Mutational analysis of a minibinder against a TIGR03067 domain-containing protein

The target is a TIGR03067 domain-containing protein from Planctomycetaceae.

Target sequence: MALANELNLQEQKKSIQGKWSSIWGSGSSDKIDETVCFQFEGDKVYITFKKDVDPIERDFKIISFDKSGKGSIDFSNPSSQELNKGLYILKQDTLILFFPTAGEPRPKEISAYLRKDENILFYIFVRDK

Starting binder sequence: RRRYRFRIRSPALIRALDPFIDAVREEPLSEEEKAAIISEARAIQKAAAAGEDVEDVASSFFSRFTGLSPR

The two are predicted to dock like this:
Amino acid sequence: MALANELNLQEQKKSIQGKWSSIWGSGSSDKIDETVCFQFEGDKVYITFKKDVDPIERDFKIISFDKSGKGSIDFSNPSSQELNKGLYILKQDTLILFFPTAGEPRPKEISAYLRKDENILFYIFVRDK
Amino acid sequence: RRRYRFRIRSPALIRALDPFIDAVREEPLSEEEKAAIISEARAIQKAAAAGEDVEDVASSFFSRFTGLSPR
Repeated sequence: MALANELNLQEQKKSIQGKWSSIWGSGSSDKIDETVCFQFEGDKVYITFKKDVDPIERDFKIISFDKSGKGSIDFSNPSSQELNKGLYILKQDTLILFFPTAGEPRPKEISAYLRKDENILFYIFVRDK
Repeated sequence: RRRYRFRIRSPALIRALDPFIDAVREEPLSEEEKAAIISEARAIQKAAAAGEDVEDVASSFFSRFTGLSPR
């Protein structure tokens, strides 16, 4: 029911909290292996794409989580009207994130975007502790 | 270049492929497509567990699924 779904979303929000470091990412450039870091704190995420660059701050909201093991997550900049409408897979200390360009529609499924040549950042994260 | 960075991450990659495989099982793909994807992911896990360097193979694998593969 709607209340049970809200409890599931809150559990997902609790589970995603903390710092995550990438172990693979499609957004990596050239030959330099740079770890991307997402740090979820409350309703905010602090994103470091490059070690020497200050983190980017975004709001986030978990929109849904379905029985297929996938969830939907939005990222927003308070100074912008557009959302990054992503998908995620979260299990214990693993987070897989499909982070599309802002303003693009949410992927309906990972297979719809897995075979396309699009600007979707794909990351596999491990939870820091 | 920091080769030990991806070697340190091999056990985490092995673990991460499990939830990826689980998600693939629920995708609206043919059973042939699912089996091929899952078989390749399992082969990567097995090779990594055996101590082989799988970074290039894993990158090629995931690039086919993101559509961001360079030539």

All structures and binding outcomes are predictions drawn from modeled interfaces, not measurements.

The starting binder is the initial template, meaning the best design so far. Glu26Met replaces a helix 1 residue lying against target Ser68, and Gly67Ala a loop residue without stable contacts. The variant shows no appreciable change in predicted affinity and is not adopted. Met26 still meets target Ser68, suggesting that this contact needs no charge.

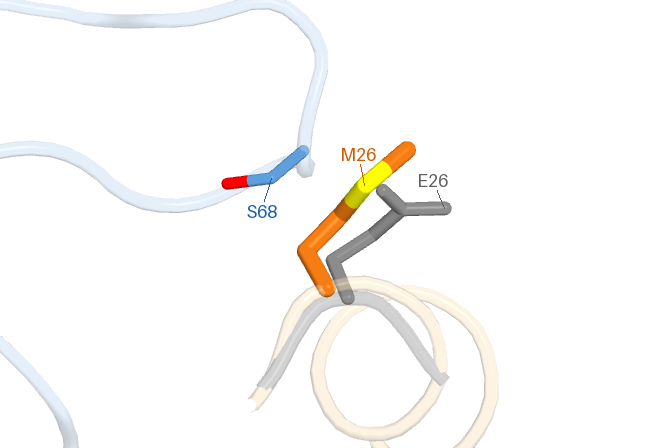
Glu26Met beside target Ser68, with the old side chain gray, the new one orange and target residues blue. Each close-up shows one of several predicted models, with close polar atoms joined by dashes; the description keeps to bonds found in a majority of the models.

Ser59Ile and Phe65Trp alter helix 3, where serine hydrogen-bonds to target Trp24 and phenylalanine rests on target Leu114. Predicted affinity is roughly maintained, and the template stands. The binder shifts, Ile59 only grazes target Trp24, and Trp65 keeps the leucine contact, so a larger aromatic ring appears tolerable.

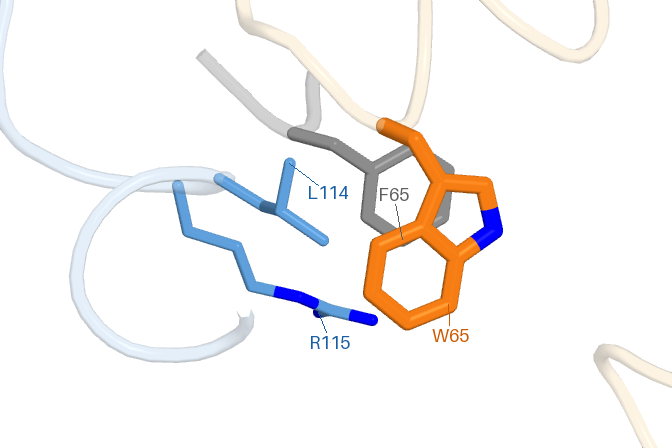
Phe65Trp with target Leu114 and Arg115.

Arg5Asn changes a loop residue that brushes target Asp33. Glu27Ser removes a loop glutamate that forms a salt bridge with target Lys70, hydrogen-bonds to the Ile110 backbone and lies against the like-charged Glu109. The variant looks like a worse binder than the template in the prediction. No reliable binding geometry emerges, plausibly because serine cannot replace the glutamate's reach and charge, although Arg5Asn may contribute.

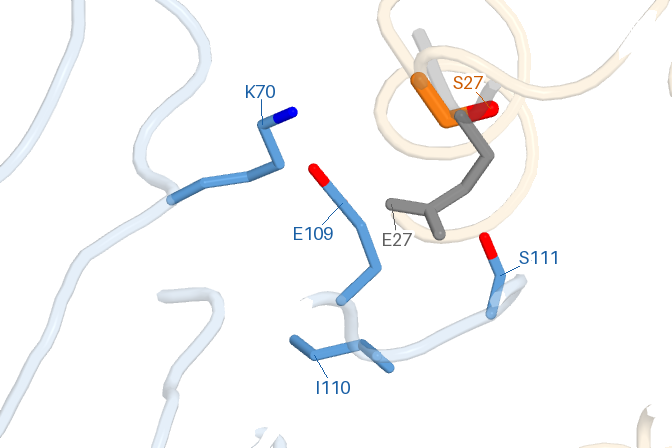
Glu27Ser with target Lys70, Glu109, Ile110 and Ser111.

Pro19Ile replaces a helix 1 proline touching target Lys91. Predicted binding comes out stronger, and the variant becomes the template. Ile19 contacts target Ile89, Lys91, Thr94 and Ile96. The binder repositions, bringing its Ala16 to target Ile124, its Phe20 to target Phe122 and its Glu33 into a salt bridge with target Arg115. The branched hydrocarbon probably covers these strands better, and removing proline may also regularize the helix.

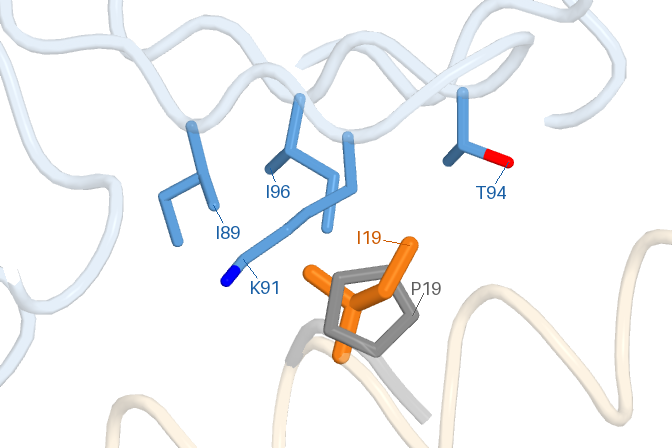
Pro19Ile with target Ile89, Lys91, Thr94 and Ile96.

Phe20Met, Glu27His and Thr66Val are combined. Binder Phe20 and Thr66 both contact target Phe122, while Glu27 engages target Lys70 and residues 109 to 111. The result is a computed loss in affinity. Met20 and Val66 retain target Phe122, and His27 hydrogen-bonds to target Ser111 but lacks the salt bridge, one possible cause among the three changes.

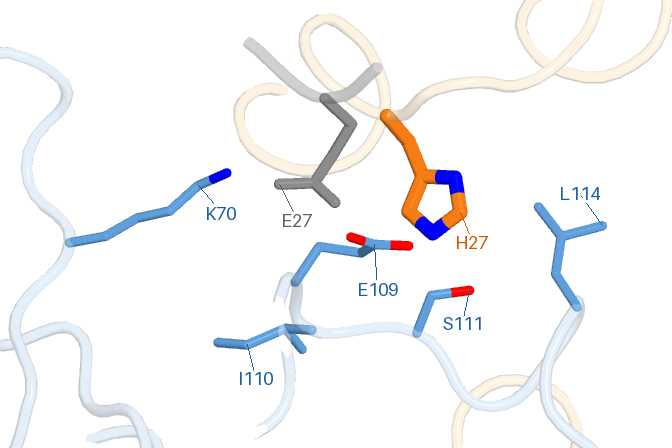
Glu27His with target Lys70, Ser111 and Leu114.

Ala16Val and Phe65Met affect residues resting, respectively, on target Ile124 and on target Ser111 and Leu114. Predicted affinity decreases. Val16 keeps its partner, but Met65 only skims target Tyr113 and Leu114, and binder Ile19 loses target Ile89. Either the missing ring or added bulk at position 16 could be responsible.

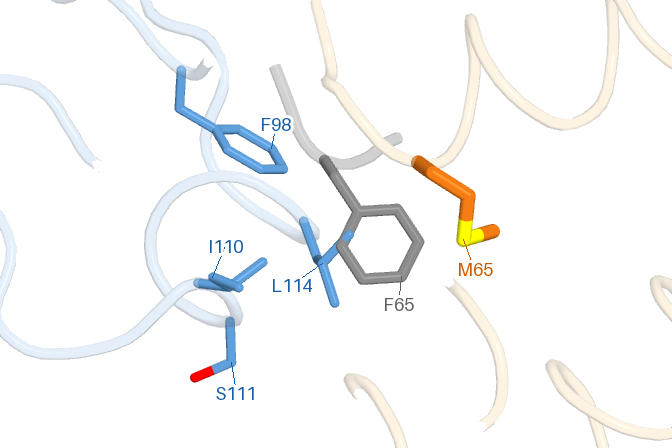
Phe65Met with target Phe98, Ile110, Ser111 and Leu114.

Ala12Glu and Ser59Asp modify marginal contacts, the former with target Ile23 and Val126, the latter with target Trp24. The modeled variant looks like a better binder and becomes the template. Glu12 settles against target Val126, while Asp59 both touches and hydrogen-bonds to target Trp24. Greater reach at position 12 and a good acceptor for the indole NH may each help.

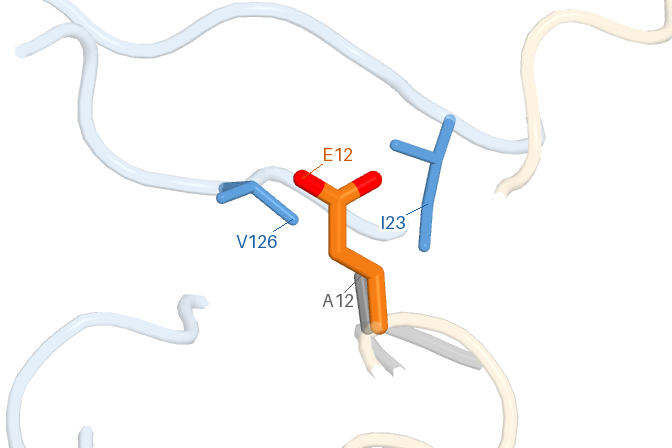
Ala12Glu with target Ile23 and Val126.

Arg1Glu alters a residue grazing target Lys31, and Ala16Gln one lightly touching target Thr94, Ile96 and Ile124. Predicted binding comes out far weaker. Glu1 has no stable partner. Gln16 gains contacts, including a hydrogen bond to the target Phe125 backbone, but binder Glu12 loses target Val126 and binder Ile19 loses target Ile96. The larger side chain may wedge its helix neighbors away.

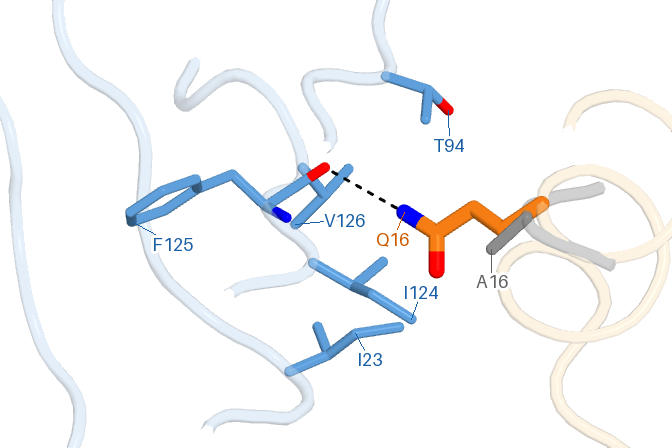
Ala16Gln with target Ile23, Thr94, Ile124 and Phe125.

Glu12Leu and Ile19Arg replace the residues covering target Val126 and the patch around target Ile89 and Ile96. The variant shows a predicted loss in affinity. Leu12 adds target Ile23. Arg19 hydrogen-bonds to target Gln92 but leaves both isoleucines of its patch and brings positive charge near target Lys91, the likelier liability.

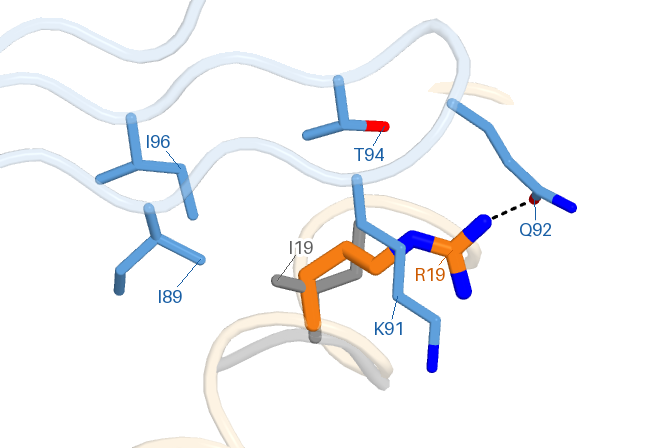
Ile19Arg with target Ile89, Lys91, Gln92 and Ile96.

Arg5Ala shortens a residue loosely touching target Gly25, Ser29, Ile32 and Asp33, and Leu29Gln replaces a loop leucine against target Ser111. Computed affinity decreases. Ala5 brushes only target Asp33. Gln29 hydrogen-bonds to target Glu109 and Ser111, while binder Glu27 loses a bond to that serine, suggesting competition for one partner.

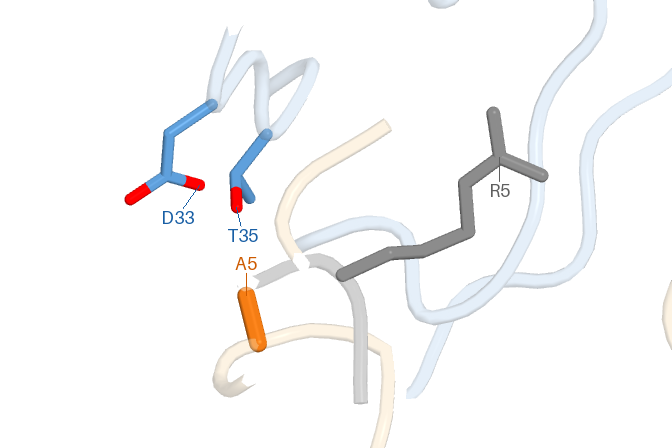
Arg5Ala with target Asp33 and Thr35, the old binder superimposed on the new pose.

Ile8Gly, Arg9Ser and Leu68Ala trim loop residues. Ile8 grazes target Ile23, Arg9 has no stable contact, and Leu68 leans on target Asn119. The variant is predicted to be a better binder and becomes the template. Contacts at positions 8 and 9 are unchanged, but Ala68 forms a backbone-to-backbone hydrogen bond with target Glu118, and binder Phe6 gains target Ile23. Smaller side chains may let the loops settle closer, though their individual contributions are unresolved.

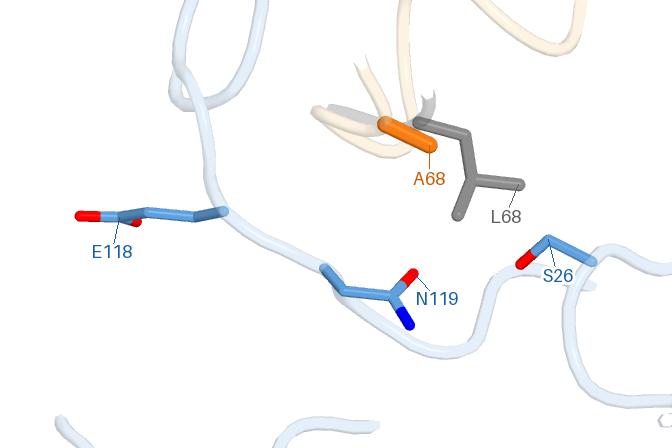
Leu68Ala with target Ser26, Glu118 and Asn119.

Phe65Tyr adds a hydroxyl to a ring now seated against target Ser111 and Phe122. Modeled binding comes out weaker. Tyr65 makes only glancing contact with target Ile110 and Tyr113, suggesting that the polar group fits poorly in this largely nonpolar site.

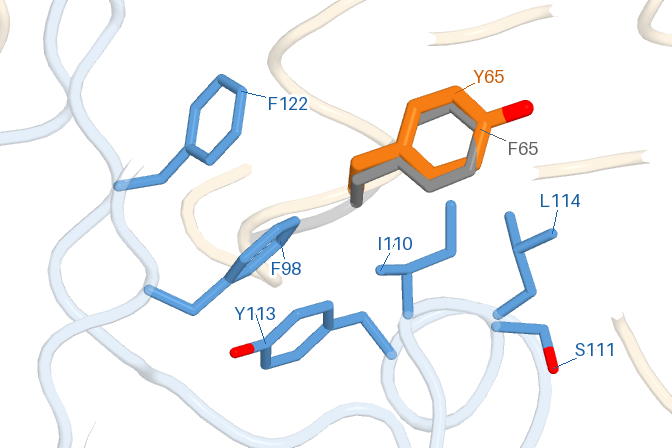
Phe65Tyr with target Ile110, Ser111, Tyr113 and Phe122.

Arg15Gln, at a helix 1 residue brushing target Thr94, is paired with Phe65Tyr. The prediction is a loss in affinity. Gln15 stays peripheral, Tyr65 again sits loosely, and binder Phe20 and Thr66 lose contacts. The tyrosine could suffice to explain this.

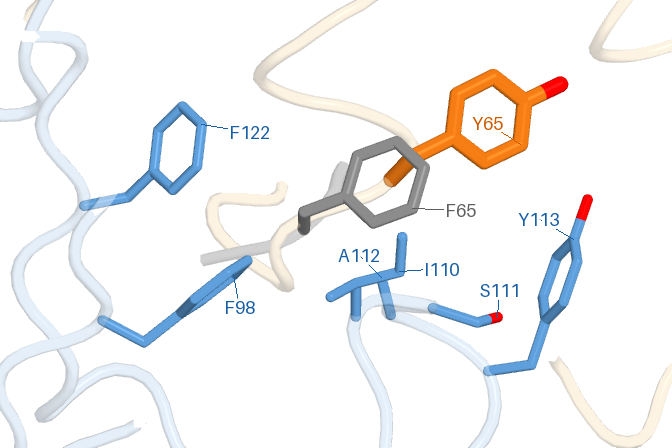
Phe65Tyr with target Ile110, Ser111, Ala112 and Phe122.

Thr66Phe replaces a helix 3 residue that contacts target Trp24, Ser26 and Phe122 and shares a backbone hydrogen bond with target Ile120. Predicted affinity decreases. Phe66 reaches target Phe98, Ile110, Tyr113 and Phe122, but the backbone bond disappears, as do the packing of binder Phe20 and the salt bridge of binder Glu33. The ring apparently claims hydrophobic surface at the expense of existing interactions.

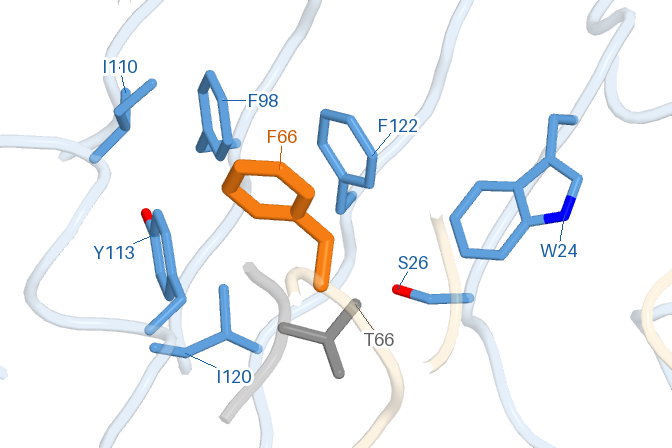
Thr66Phe with target Trp24, Phe98, Ile110, Ile120 and Phe122.

Arg15Gln and Thr66Phe are joined by Ala36Arg, at a helix 2 position without stable target contact. The modeled variant looks like a worse binder than the template. Arg36 finds no partner, and Phe66 lies on target Ile110 and Leu114 without the backbone bond. Binder Phe20 again loses target Ile110, consistent with crowding.

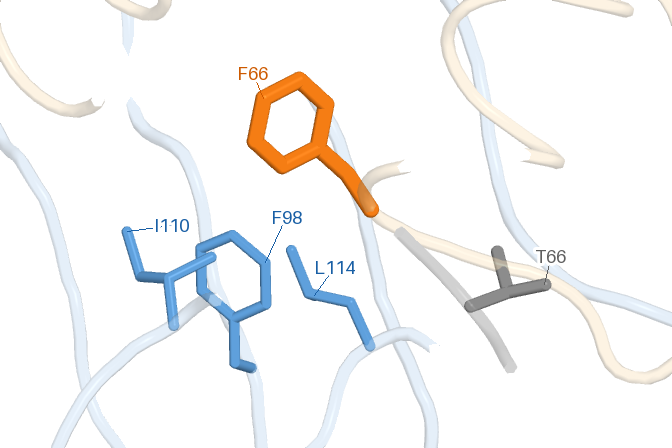
Thr66Phe with target Phe98, Ile110 and Leu114, the old binder superimposed on the new pose.

Leu29Gly removes the side chain against target Ser111, and Thr66Asn changes the threonine against target Trp24, Ser26 and Phe122. Predicted binding comes out far weaker. Gly29 makes no lasting contact, and Asn66 merely skims target Ser26 and Asp117. Losing packing at two sites, along with the backbone bond to target Ile120, probably accounts for the large drop.

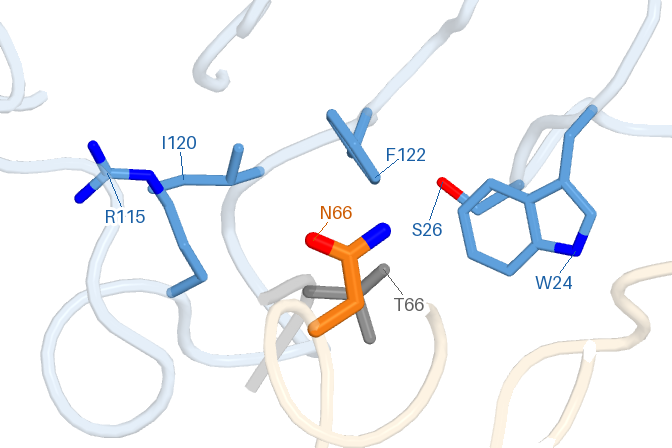
Thr66Asn with target Trp24, Ser26, Ile120 and Phe122.

Phe20Ile replaces the helix 1 ring touching target Ile110 and Phe122. Predicted affinity is essentially unchanged, and the template is retained. Ile20 contacts target Ile96 instead, so one hydrophobic contact seems to compensate for the others.

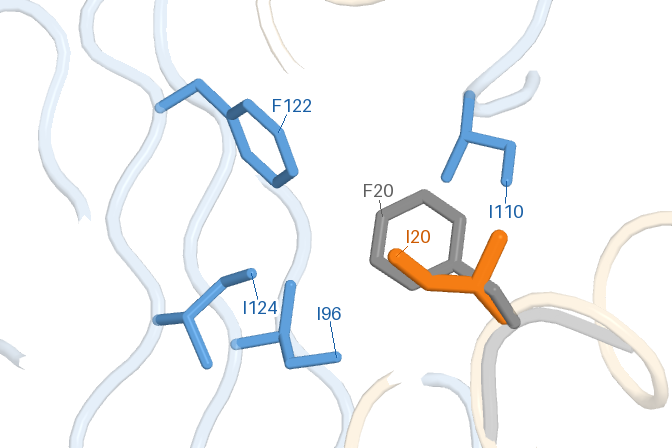
Phe20Ile with target Ile96, Ile110, Phe122 and Ile124.

Phe62Glu substitutes the helix 3 ring lying against target Trp24, Phe122 and Ile124. Predicted affinity decreases sharply. The binder moves, Glu62 ends up against target Phe49, and binder Phe6, Ile19 and Glu27 each lose an interaction. The cost of burying a carboxylate on a hydrophobic surface likely drives the rearrangement.

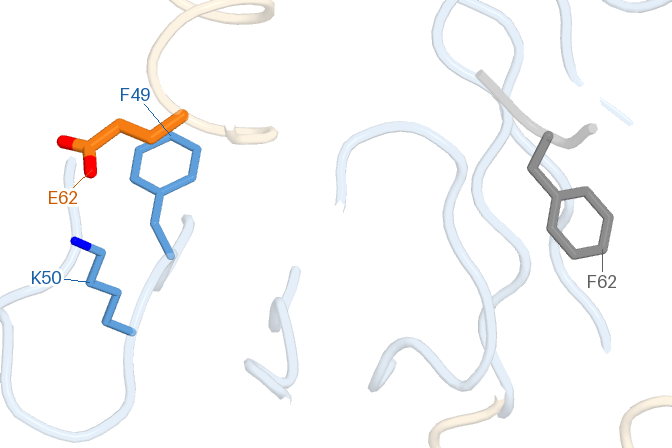
Phe62Glu with target Phe49 and Lys50, the old binder superimposed on the new pose.

Arg15Gln and Thr66Phe are combined with Ser63Glu, at a helix 3 residue grazing target Trp24. The variant looks like a worse binder in the model. Gln15 and Glu63 remain marginal. Phe66 contacts target Ile96, Phe98 and Phe122, and its backbone hydrogen-bonds to target Arg115, but binder Phe20, Leu29 and Glu33 lose interactions, again suggesting disruption by the ring.

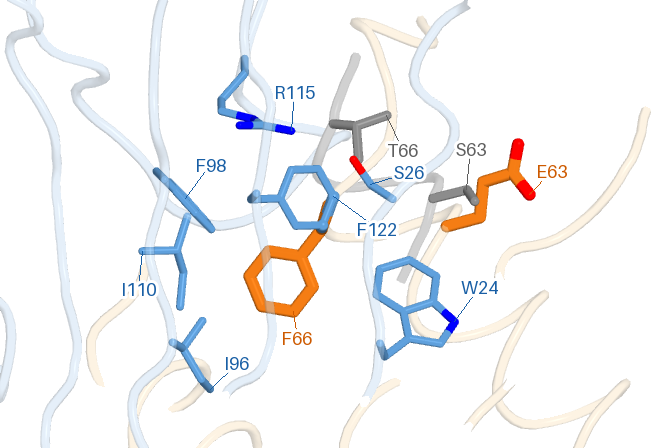
Thr66Phe and Ser63Glu with target Trp24, Ile96, Phe98, Arg115 and Phe122.

The best design carries Ile8Gly, Arg9Ser, Ala12Glu, Pro19Ile, Ser59Asp and Leu68Ala. It is predicted to bind far better than the starting binder, with a confidently modeled interface.

Final binder sequence: RRRYRFRGSSPELIRALDIFIDAVREEPLSEEEKAAIISEARAIQKAAAAGEDVEDVADSFFSRFTGASPR

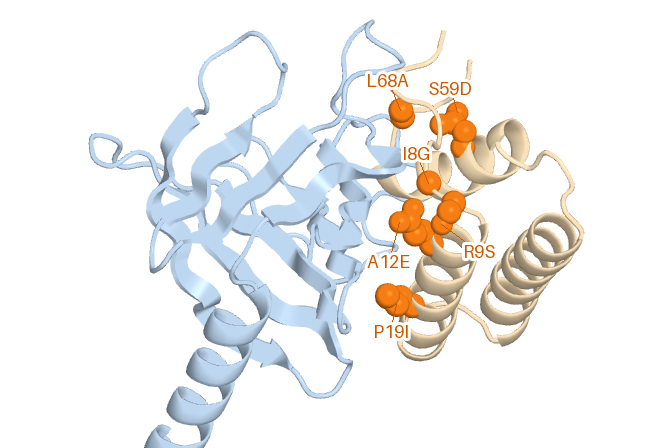
The final complex, with the target pale blue, the binder pale orange and side chains that differ from the start as orange spheres.

The predictions favor hydrophobic coverage of the target's strands, with binder Ile19 on the patch around target Ile89 and Ile96, and binder Phe62 on target Trp24, Phe122 and Ile124. Binder position 20 accepts phenylalanine or isoleucine, while position 65 suits an aromatic ring without a hydroxyl. Threonine at 66 combines compact packing with a backbone hydrogen bond. Evidence from combined mutations also supports keeping binder Glu27 against target Lys70 and the Ile110 and Ser111 backbone, along with alanine at 16, leucine at 29, glutamate at 12, aspartate at 59 and small residues at 8, 9 and 68.

The models disfavor negative charge at binder position 62, tyrosine at 65 and phenylalanine at 66, and probably also arginine at 19 and added bulk at 16. Extra contacts tend to bring no predicted benefit when they displace those that neighboring residues already make.